# Nanobody loops against a YcfA-like protein

The target is a YcfA-like protein from bacteria.

Target sequence: MHPNKHIRAAIKYAVSMGWRVKQPASHAYCRLLCSHGHRLCKFSVWSTPRNPEDHARDIVRRVNQCPGGLPDDA

Starting nanobody, numbered straight along the chain: DVQLVESGGGLVQPGGSLRLSCAASGRTDDIVLSGWFRQAPGKAREFVVAITSVGITHDAVSLEGRFTISRDNAKNTVYLQINSLRPEDTAVYYCASGDPTDYFDFDGPGGYDYWGQGTLVTVSS

Every structure and outcome below is a structure prediction model's computed estimate; none has been tested in the lab.

## CDR1 and CDR3, from Asp30 to Asp105

The first mutant combines Asp30→Leu + Asp105→Ser. For this pair, the model expects binding to fall, so the starting design stays the working design. Asp30, in the nanobody's CDR1 loop, forms a salt bridge with the target's Lys12. Asp105, in CDR3, does the same with the target's Arg20 and Lys22, and also lies against Arg20. Neither Leu30 nor Ser105 is placed with confidence, so there are no new contacts to read. A likely reason for the drop is charge: both edits remove a negative side chain that faces positive ones. Because they arrive together, the loss can't be divided between them.

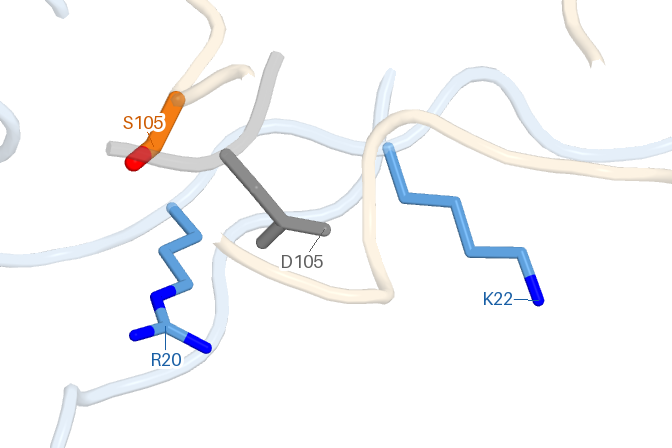
Close-up of Asp105→Ser, with the old side chain in gray, the new one in orange and the target's Arg20 and Lys22 in blue. These views use one predicted model apiece and draw its polar contacts as dashes; only those that persist from model to model count as bonds in the text.

The next mutant carries Val54→Met + Tyr103→Arg. In comparison to the working design, it shows a predicted gain in affinity for the target, and it becomes the new working design. In CDR2, Val54 only grazes the target's Ser16 and Met17, while Met54 rests firmly against both. In CDR3, Tyr103 touches the target's Val21, Lys22, Gln23, Pro24 and Cys30 and hydrogen-bonds to the backbone of Tyr29. Arg103 gives that up for contact with the Tyr29 side of the site and a hydrogen bond from its own backbone to Gln23. Nearby, the binder's Phe104 loses its contacts with Val15 and Val21, but Ile56 gains Gly18, and Asp99 and Thr101 both gain Lys12. Methionine's longer greasy side chain probably helps it reach Met17, though the pair was tried only as a pair and neither edit can claim the gain.

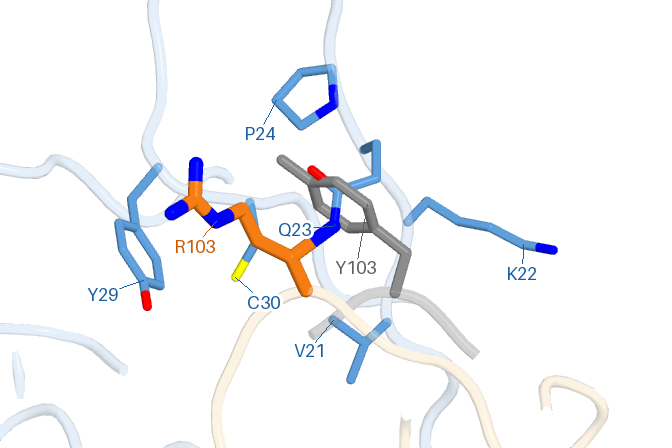
Close-up of Val54→Met + Tyr103→Arg at position 103, with the target's Val21, Lys22, Gln23, Pro24, Tyr29 and Cys30.

Introduce Thr101→Pro and what you get is a large predicted decline in binding, so the edit is dropped. Thr101 sits in CDR3 against the target's Lys12. The model has no trusted placement for Pro101. Proline is rigid, and it may hold the loop in a shape that doesn't suit this surface.

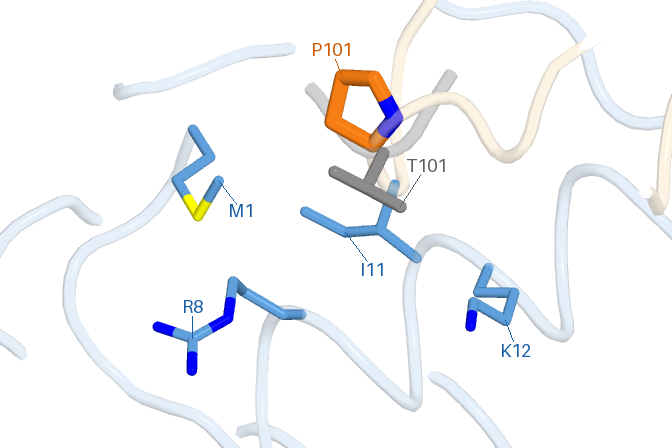
Close-up of Thr101→Pro, laid onto the earlier design's pose, with the target's Met1, Arg8, Ile11 and Lys12.

## The middle of CDR2 and the acidic stretch of CDR3

The binding outlook for Thr52→Ser is likely neutral, and the working design is unchanged. Thr52, in CDR2, uses its side chain to hydrogen-bond to the backbone of the target's Ser16, and also rests against that residue. Ser52 does both. The binder's Leu33 picks up contact with Val15 as well, without a predicted benefit. Serine keeps threonine's hydroxyl and loses only a methyl group, which probably explains the tie.

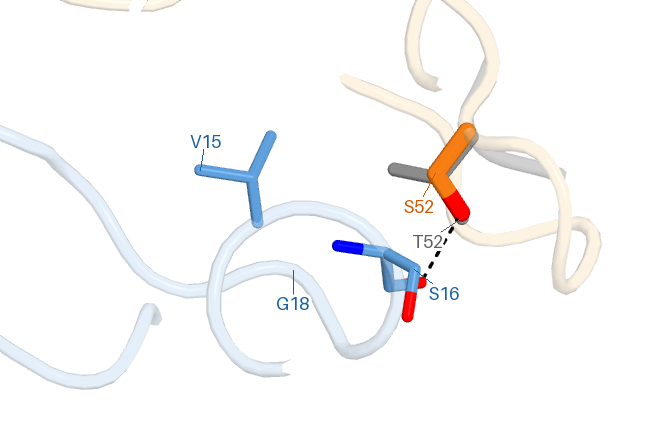
Close-up of Thr52→Ser, with the target's Val15, Ser16 and Gly18.

It seems that Ser53→Leu, when placed in the working design, is strongly unfavorable to predicted binding. It isn't kept. Ser53 is the next residue along CDR2 and makes only glancing contact with the target's Ser16, so there is little in its old contacts to account for such a large drop. Leu53 has no reliable position in the model. Leucine is bulkier and greasier than serine, and one possibility is that this spot lacks room for it.

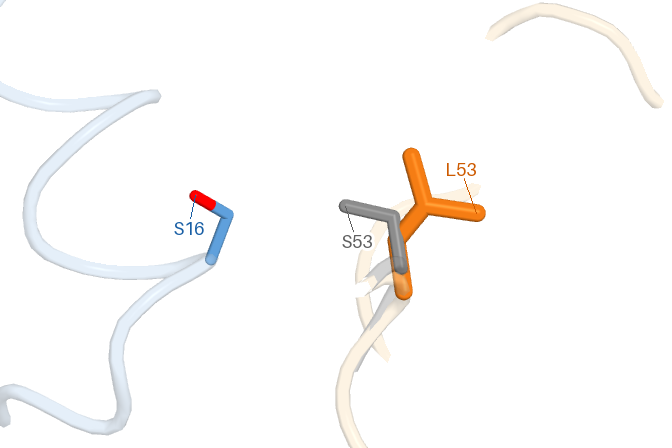
Close-up of Ser53→Leu, with the target's Ser16.

For Asp107→Glu, the model expects binding to fall, and the working design stands. Asp107, near the end of CDR3, forms a salt bridge with the target's Arg20, and Glu107 forms it too. The changes are next door: the binder's Arg103 no longer touches Tyr29, and Asp105 loses both its hydrogen bond to the backbone of Val21 and its contact with that residue. Glutamate has the same charge but a longer side chain, and the extra length may disturb these neighbors.

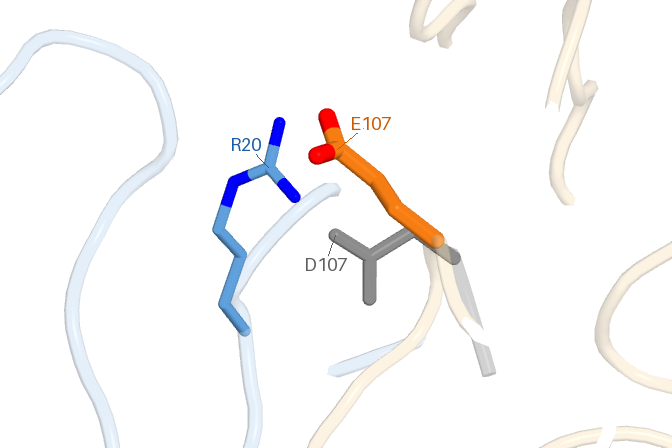
Close-up of Asp107→Glu, with the target's Arg20.

The following mutant returns to CDR2 with Thr52→Ile. In comparison to the working design, it shows a large predicted loss of affinity for the target, and it is set aside. Ile52 is not confidently placed. Unlike threonine or serine, isoleucine has no side-chain group that can hydrogen-bond, so the link to the backbone of the target's Ser16 can't be made. That is a plausible cause of the drop, since serine, which keeps the link, held level.

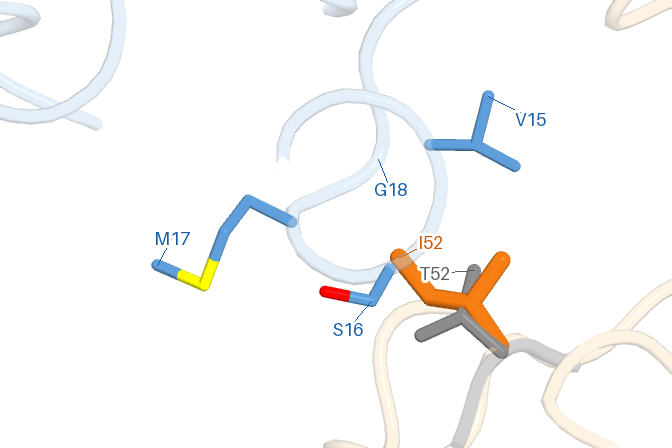
Close-up of Thr52→Ile, laid onto the earlier design's pose, with the target's Val15, Ser16, Met17 and Gly18.

Introduce Ile56→Asn + Asp105→Ser and what you get is a large predicted decline in binding, so neither edit is carried forward. Ile56, in CDR2, lies against the target's Met17 and Gly18. Asp105 holds its salt bridges with Arg20 and Lys22 and hydrogen-bonds to the backbone of Val21. Neither replacement settles in the model. Asparagine is a polar swap for a greasy side chain beside Met17, and serine lacks aspartate's charge. Either could hurt, and this mutant doesn't say which matters more.

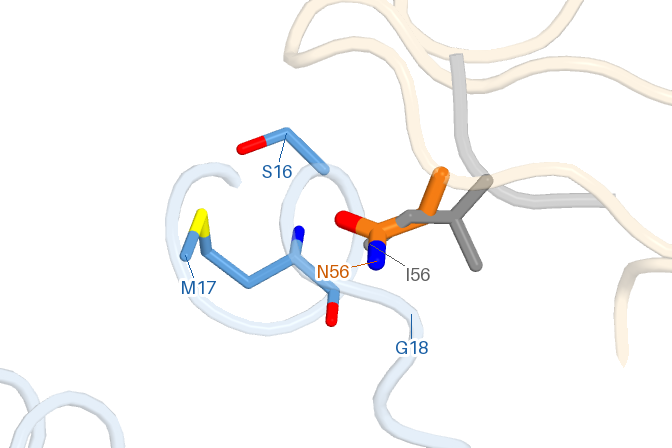
Close-up of Ile56→Asn, with the target's Ser16, Met17 and Gly18.

## Along CDR3, and back to Asp30

The binding outlook for Phe106→Val is likely positive, and this mutant becomes the working design. Phe106 sits in CDR3 against the target's Arg20, and so does Val106. The side chain is smaller and no longer aromatic, yet the listed contact is the same, so the contacts don't explain the gain.

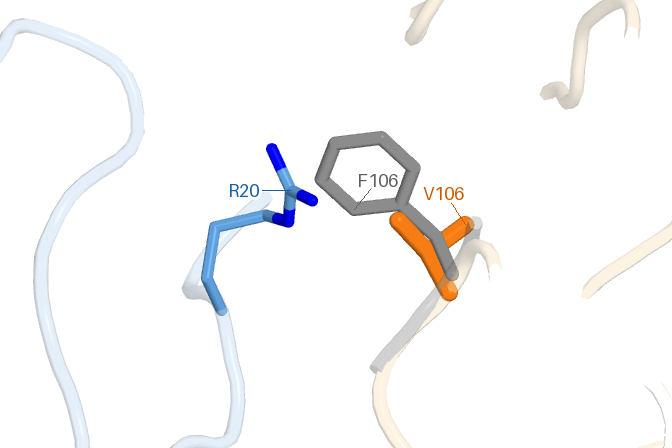
Close-up of Phe106→Val, with the target's Arg20.

It seems that Arg103→Pro, when placed in the working design, is strongly unfavorable to predicted binding. Arg103 stays. Its contact is with the target's Tyr29, and the model offers no dependable position for Pro103. Proline has neither arginine's length nor its charge, and it stiffens the loop; any of these could be behind the drop.

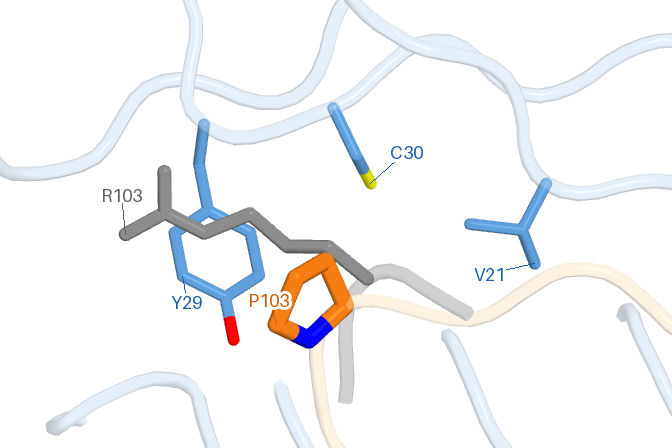
Close-up of Arg103→Pro, laid onto the earlier design's pose, with the target's Val21, Tyr29 and Cys30.

For Asp30→Thr + Phe104→Val, the model expects binding to hold, and the working design remains as it was. At this stage Asp30 has no steady contact with the target, and Thr30 merely grazes Lys12. Phe104 just reaches the target's Val21, and Val104 does no more. With so little contact at either position, there is probably not much for these edits to lose.

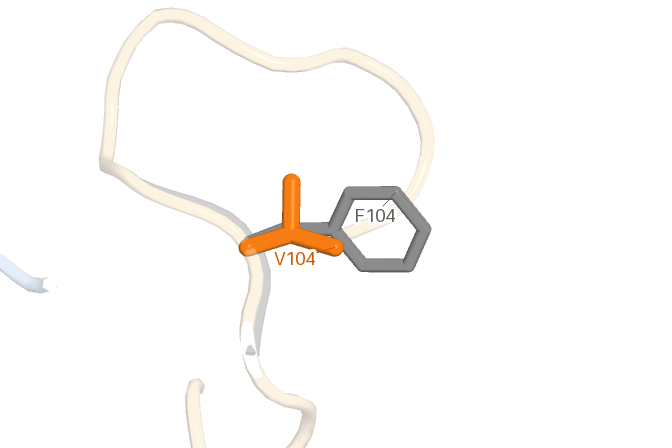
Close-up of Phe104→Val, where no target residue is close enough to be drawn.

## Around the target's Lys12 and Gly18

The next mutant pairs Thr52→Ser + Asp99→Arg. In comparison to the working design, it shows a large predicted loss of affinity for the target, and it is not adopted. Thr52 has its usual hydrogen bond to the backbone of Ser16, while Asp99, in CDR3, forms a salt bridge with the target's Lys12. Neither new side chain is placed with confidence. Thr52→Ser alone was neutral in an earlier working design, so suspicion falls on Arg99, which would set a positive charge near the positive Lys12. Asp99→Arg was never tried alone, so that remains an inference.

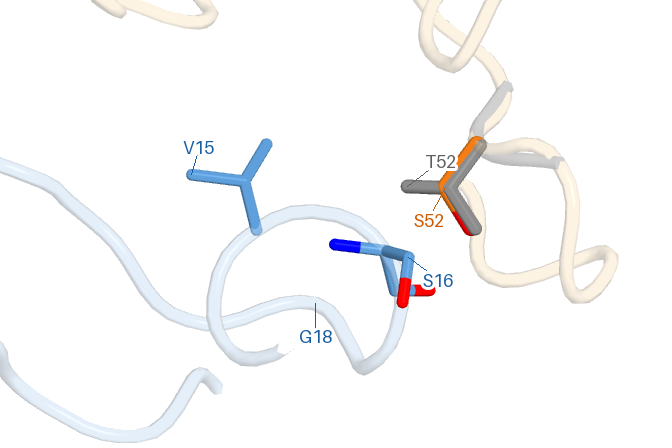
Close-up of Thr52→Ser, laid onto the earlier design's pose, with the target's Val15, Ser16 and Gly18.

Introduce Pro100→Ala and what you get is a predicted improvement in binding, which makes this the new working design. Pro100, in CDR3, lies against the target's Val15; Ala100 gives that up and only brushes Lys12. Meanwhile the binder's Asp30 regains a salt bridge with Lys12 and adds a hydrogen bond from its backbone to the same residue, as Asp99 backs away from it. Alanine is smaller and less rigid than proline, which may let the binder settle differently around Lys12.

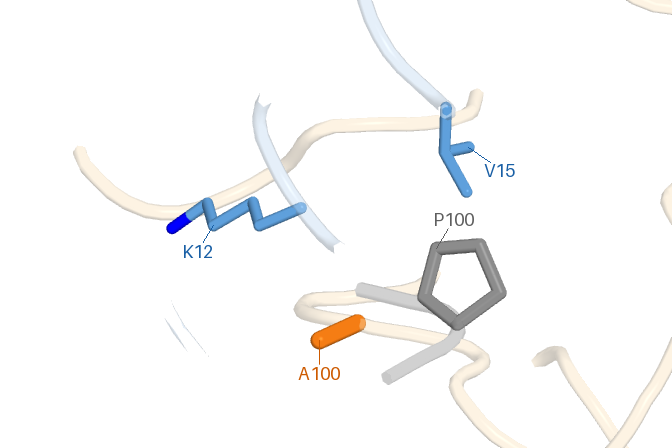
Close-up of Pro100→Ala, with the target's Lys12 and Val15.

The binding outlook for His58→Asn is clearly negative in the model, and the edit goes no further. His58, at the far end of CDR2, rests against the target's Gly18. Asn58 has no trustworthy placement. Asparagine is polar too, but it is smaller and lacks the aromatic ring, so it may cover the glycine less well.

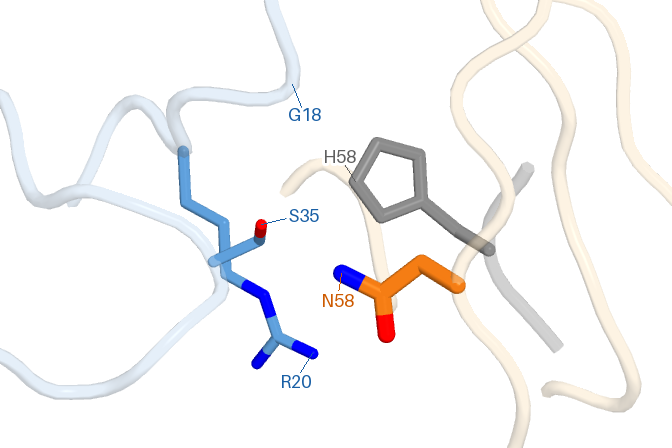
Close-up of His58→Asn, with the target's Gly18, Arg20 and Ser35.

It seems that Asp99→Gly, when placed in the working design, is inconsequential for predicted binding, and it isn't carried forward. Asp99 now only skims the target's Lys12, as does Gly99. Asp30 already supplies a negative partner for that lysine, which may be why the charge at 99 can go.

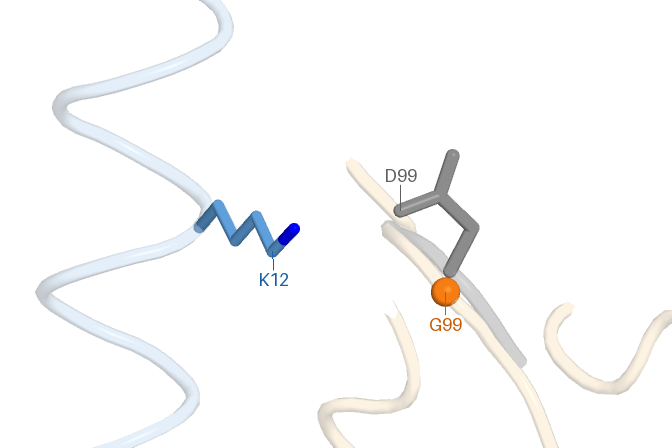
Close-up of Asp99→Gly, with the target's Lys12.

## Facing Arg20, Val15 and Tyr29

For Asp105→Ser, here on its own, the model expects binding to fall by a large margin, and Asp105 is retained. It touches the target's Arg20, Val21 and Lys22, forms salt bridges with Arg20 and Lys22, and hydrogen-bonds through its side chain to the backbone of Val21. Ser105 keeps only a backbone-to-backbone hydrogen bond with Val21. The lost negative charge is the likeliest reason, and this time no second edit clouds the picture.

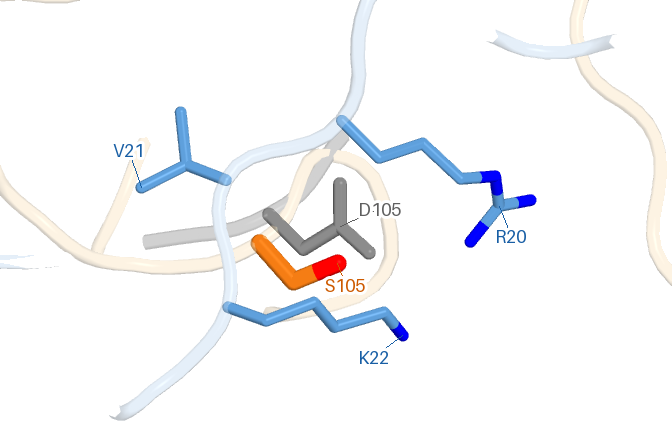
Close-up of Asp105→Ser, with the target's Arg20, Val21 and Lys22.

Another mutant joins Leu33→Trp + Ile56→Leu. In comparison to the working design, it shows a large predicted loss of affinity for the target, and the working design holds its place. Leu33, in CDR1, touches the target's Val15, while Ile56 covers Met17 and Gly18. Neither replacement has a confident position. Tryptophan is much larger than leucine and may not fit, whereas leucine and isoleucine are equally greasy and differ in shape. The two effects can't be separated here.

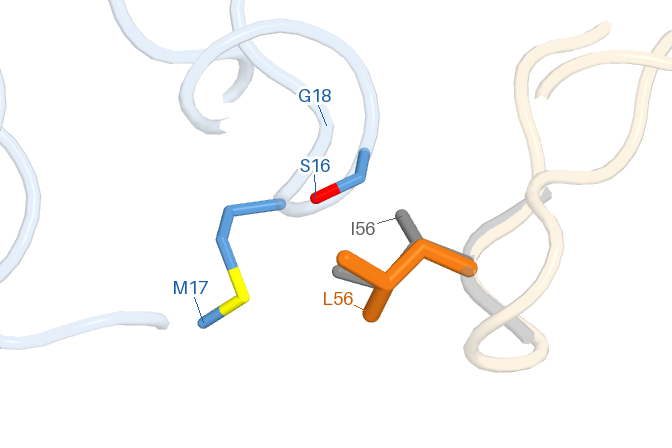
Close-up of Ile56→Leu, laid onto the earlier design's pose, with the target's Ser16, Met17 and Gly18.

Introduce Arg103→Lys and what you get is no predicted shift in binding, so Arg103 stays. Lys103 keeps the contact with the target's Tyr29 but loses the backbone hydrogen bond to Gln23. Both side chains are long and positively charged, which may be enough at this position.

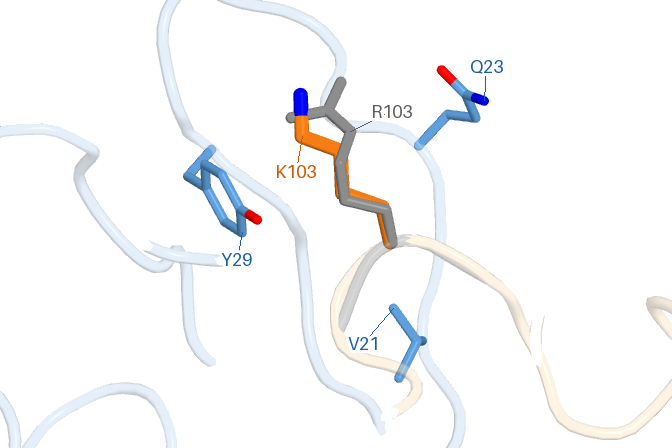
Close-up of Arg103→Lys, with the target's Val21, Gln23 and Tyr29.

## The complete interface

The best design overall is the one that gained Pro100→Ala. It differs from the start by Val54→Met, Pro100→Ala, Tyr103→Arg and Phe106→Val, and it is predicted to bind far better, with moderate confidence in the modelled interface.

Final sequence: DVQLVESGGGLVQPGGSLRLSCAASGRTDDIVLSGWFRQAPGKAREFVVAITSMGITHDAVSLEGRFTISRDNAKNTVYLQINSLRPEDTAVYYCASGDATDRFDVDGPGGYDYWGQGTLVTVSS

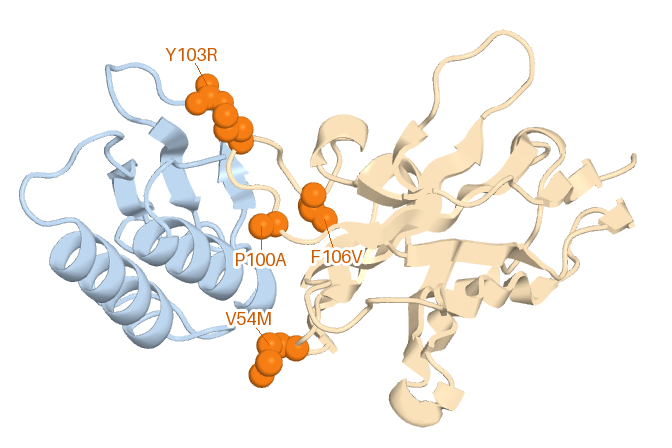
The whole final complex, with the target in pale blue, the binder in pale orange and the side chains that differ from the start as orange spheres.

## What this target wants from a binder

The predictions favor negative charge opposite the target's Arg20 and Lys22. Asp105 is the clearest case, since serine there costs a great deal even alone. Asp107 also pairs with Arg20, and the longer glutamate does worse despite keeping the salt bridge. Near Lys12, the need looks looser: Asp30 makes the salt bridge in the final design, yet threonine there was neutral in an earlier one, and Asp99 can become glycine. Arginine at 99 is best avoided, though it was tested only alongside another edit.

CDR2 needs a small hydroxyl side chain at 52, threonine or serine, to reach the backbone of Ser16. Position 53 favors a small residue over leucine. Greasy side chains suit the stretch by Met17 and Gly18, with Met54 and Ile56 in place, although the evidence at both comes from paired edits. His58 is worth keeping beside Gly18.

In CDR3, a long, positive side chain at 103 suits the surface around Tyr29, and arginine and lysine are predicted to do equally well. Proline is a poor choice at 101 and 103, and alanine is preferred to it at 100. Valine beats phenylalanine at 106, for reasons the contacts leave open. Asp102 was never varied, but in the final model it touches Met1, Ile11 and Tyr29 and hydrogen-bonds to Tyr29 and to the backbone of His2, which makes it a sensible residue to leave alone.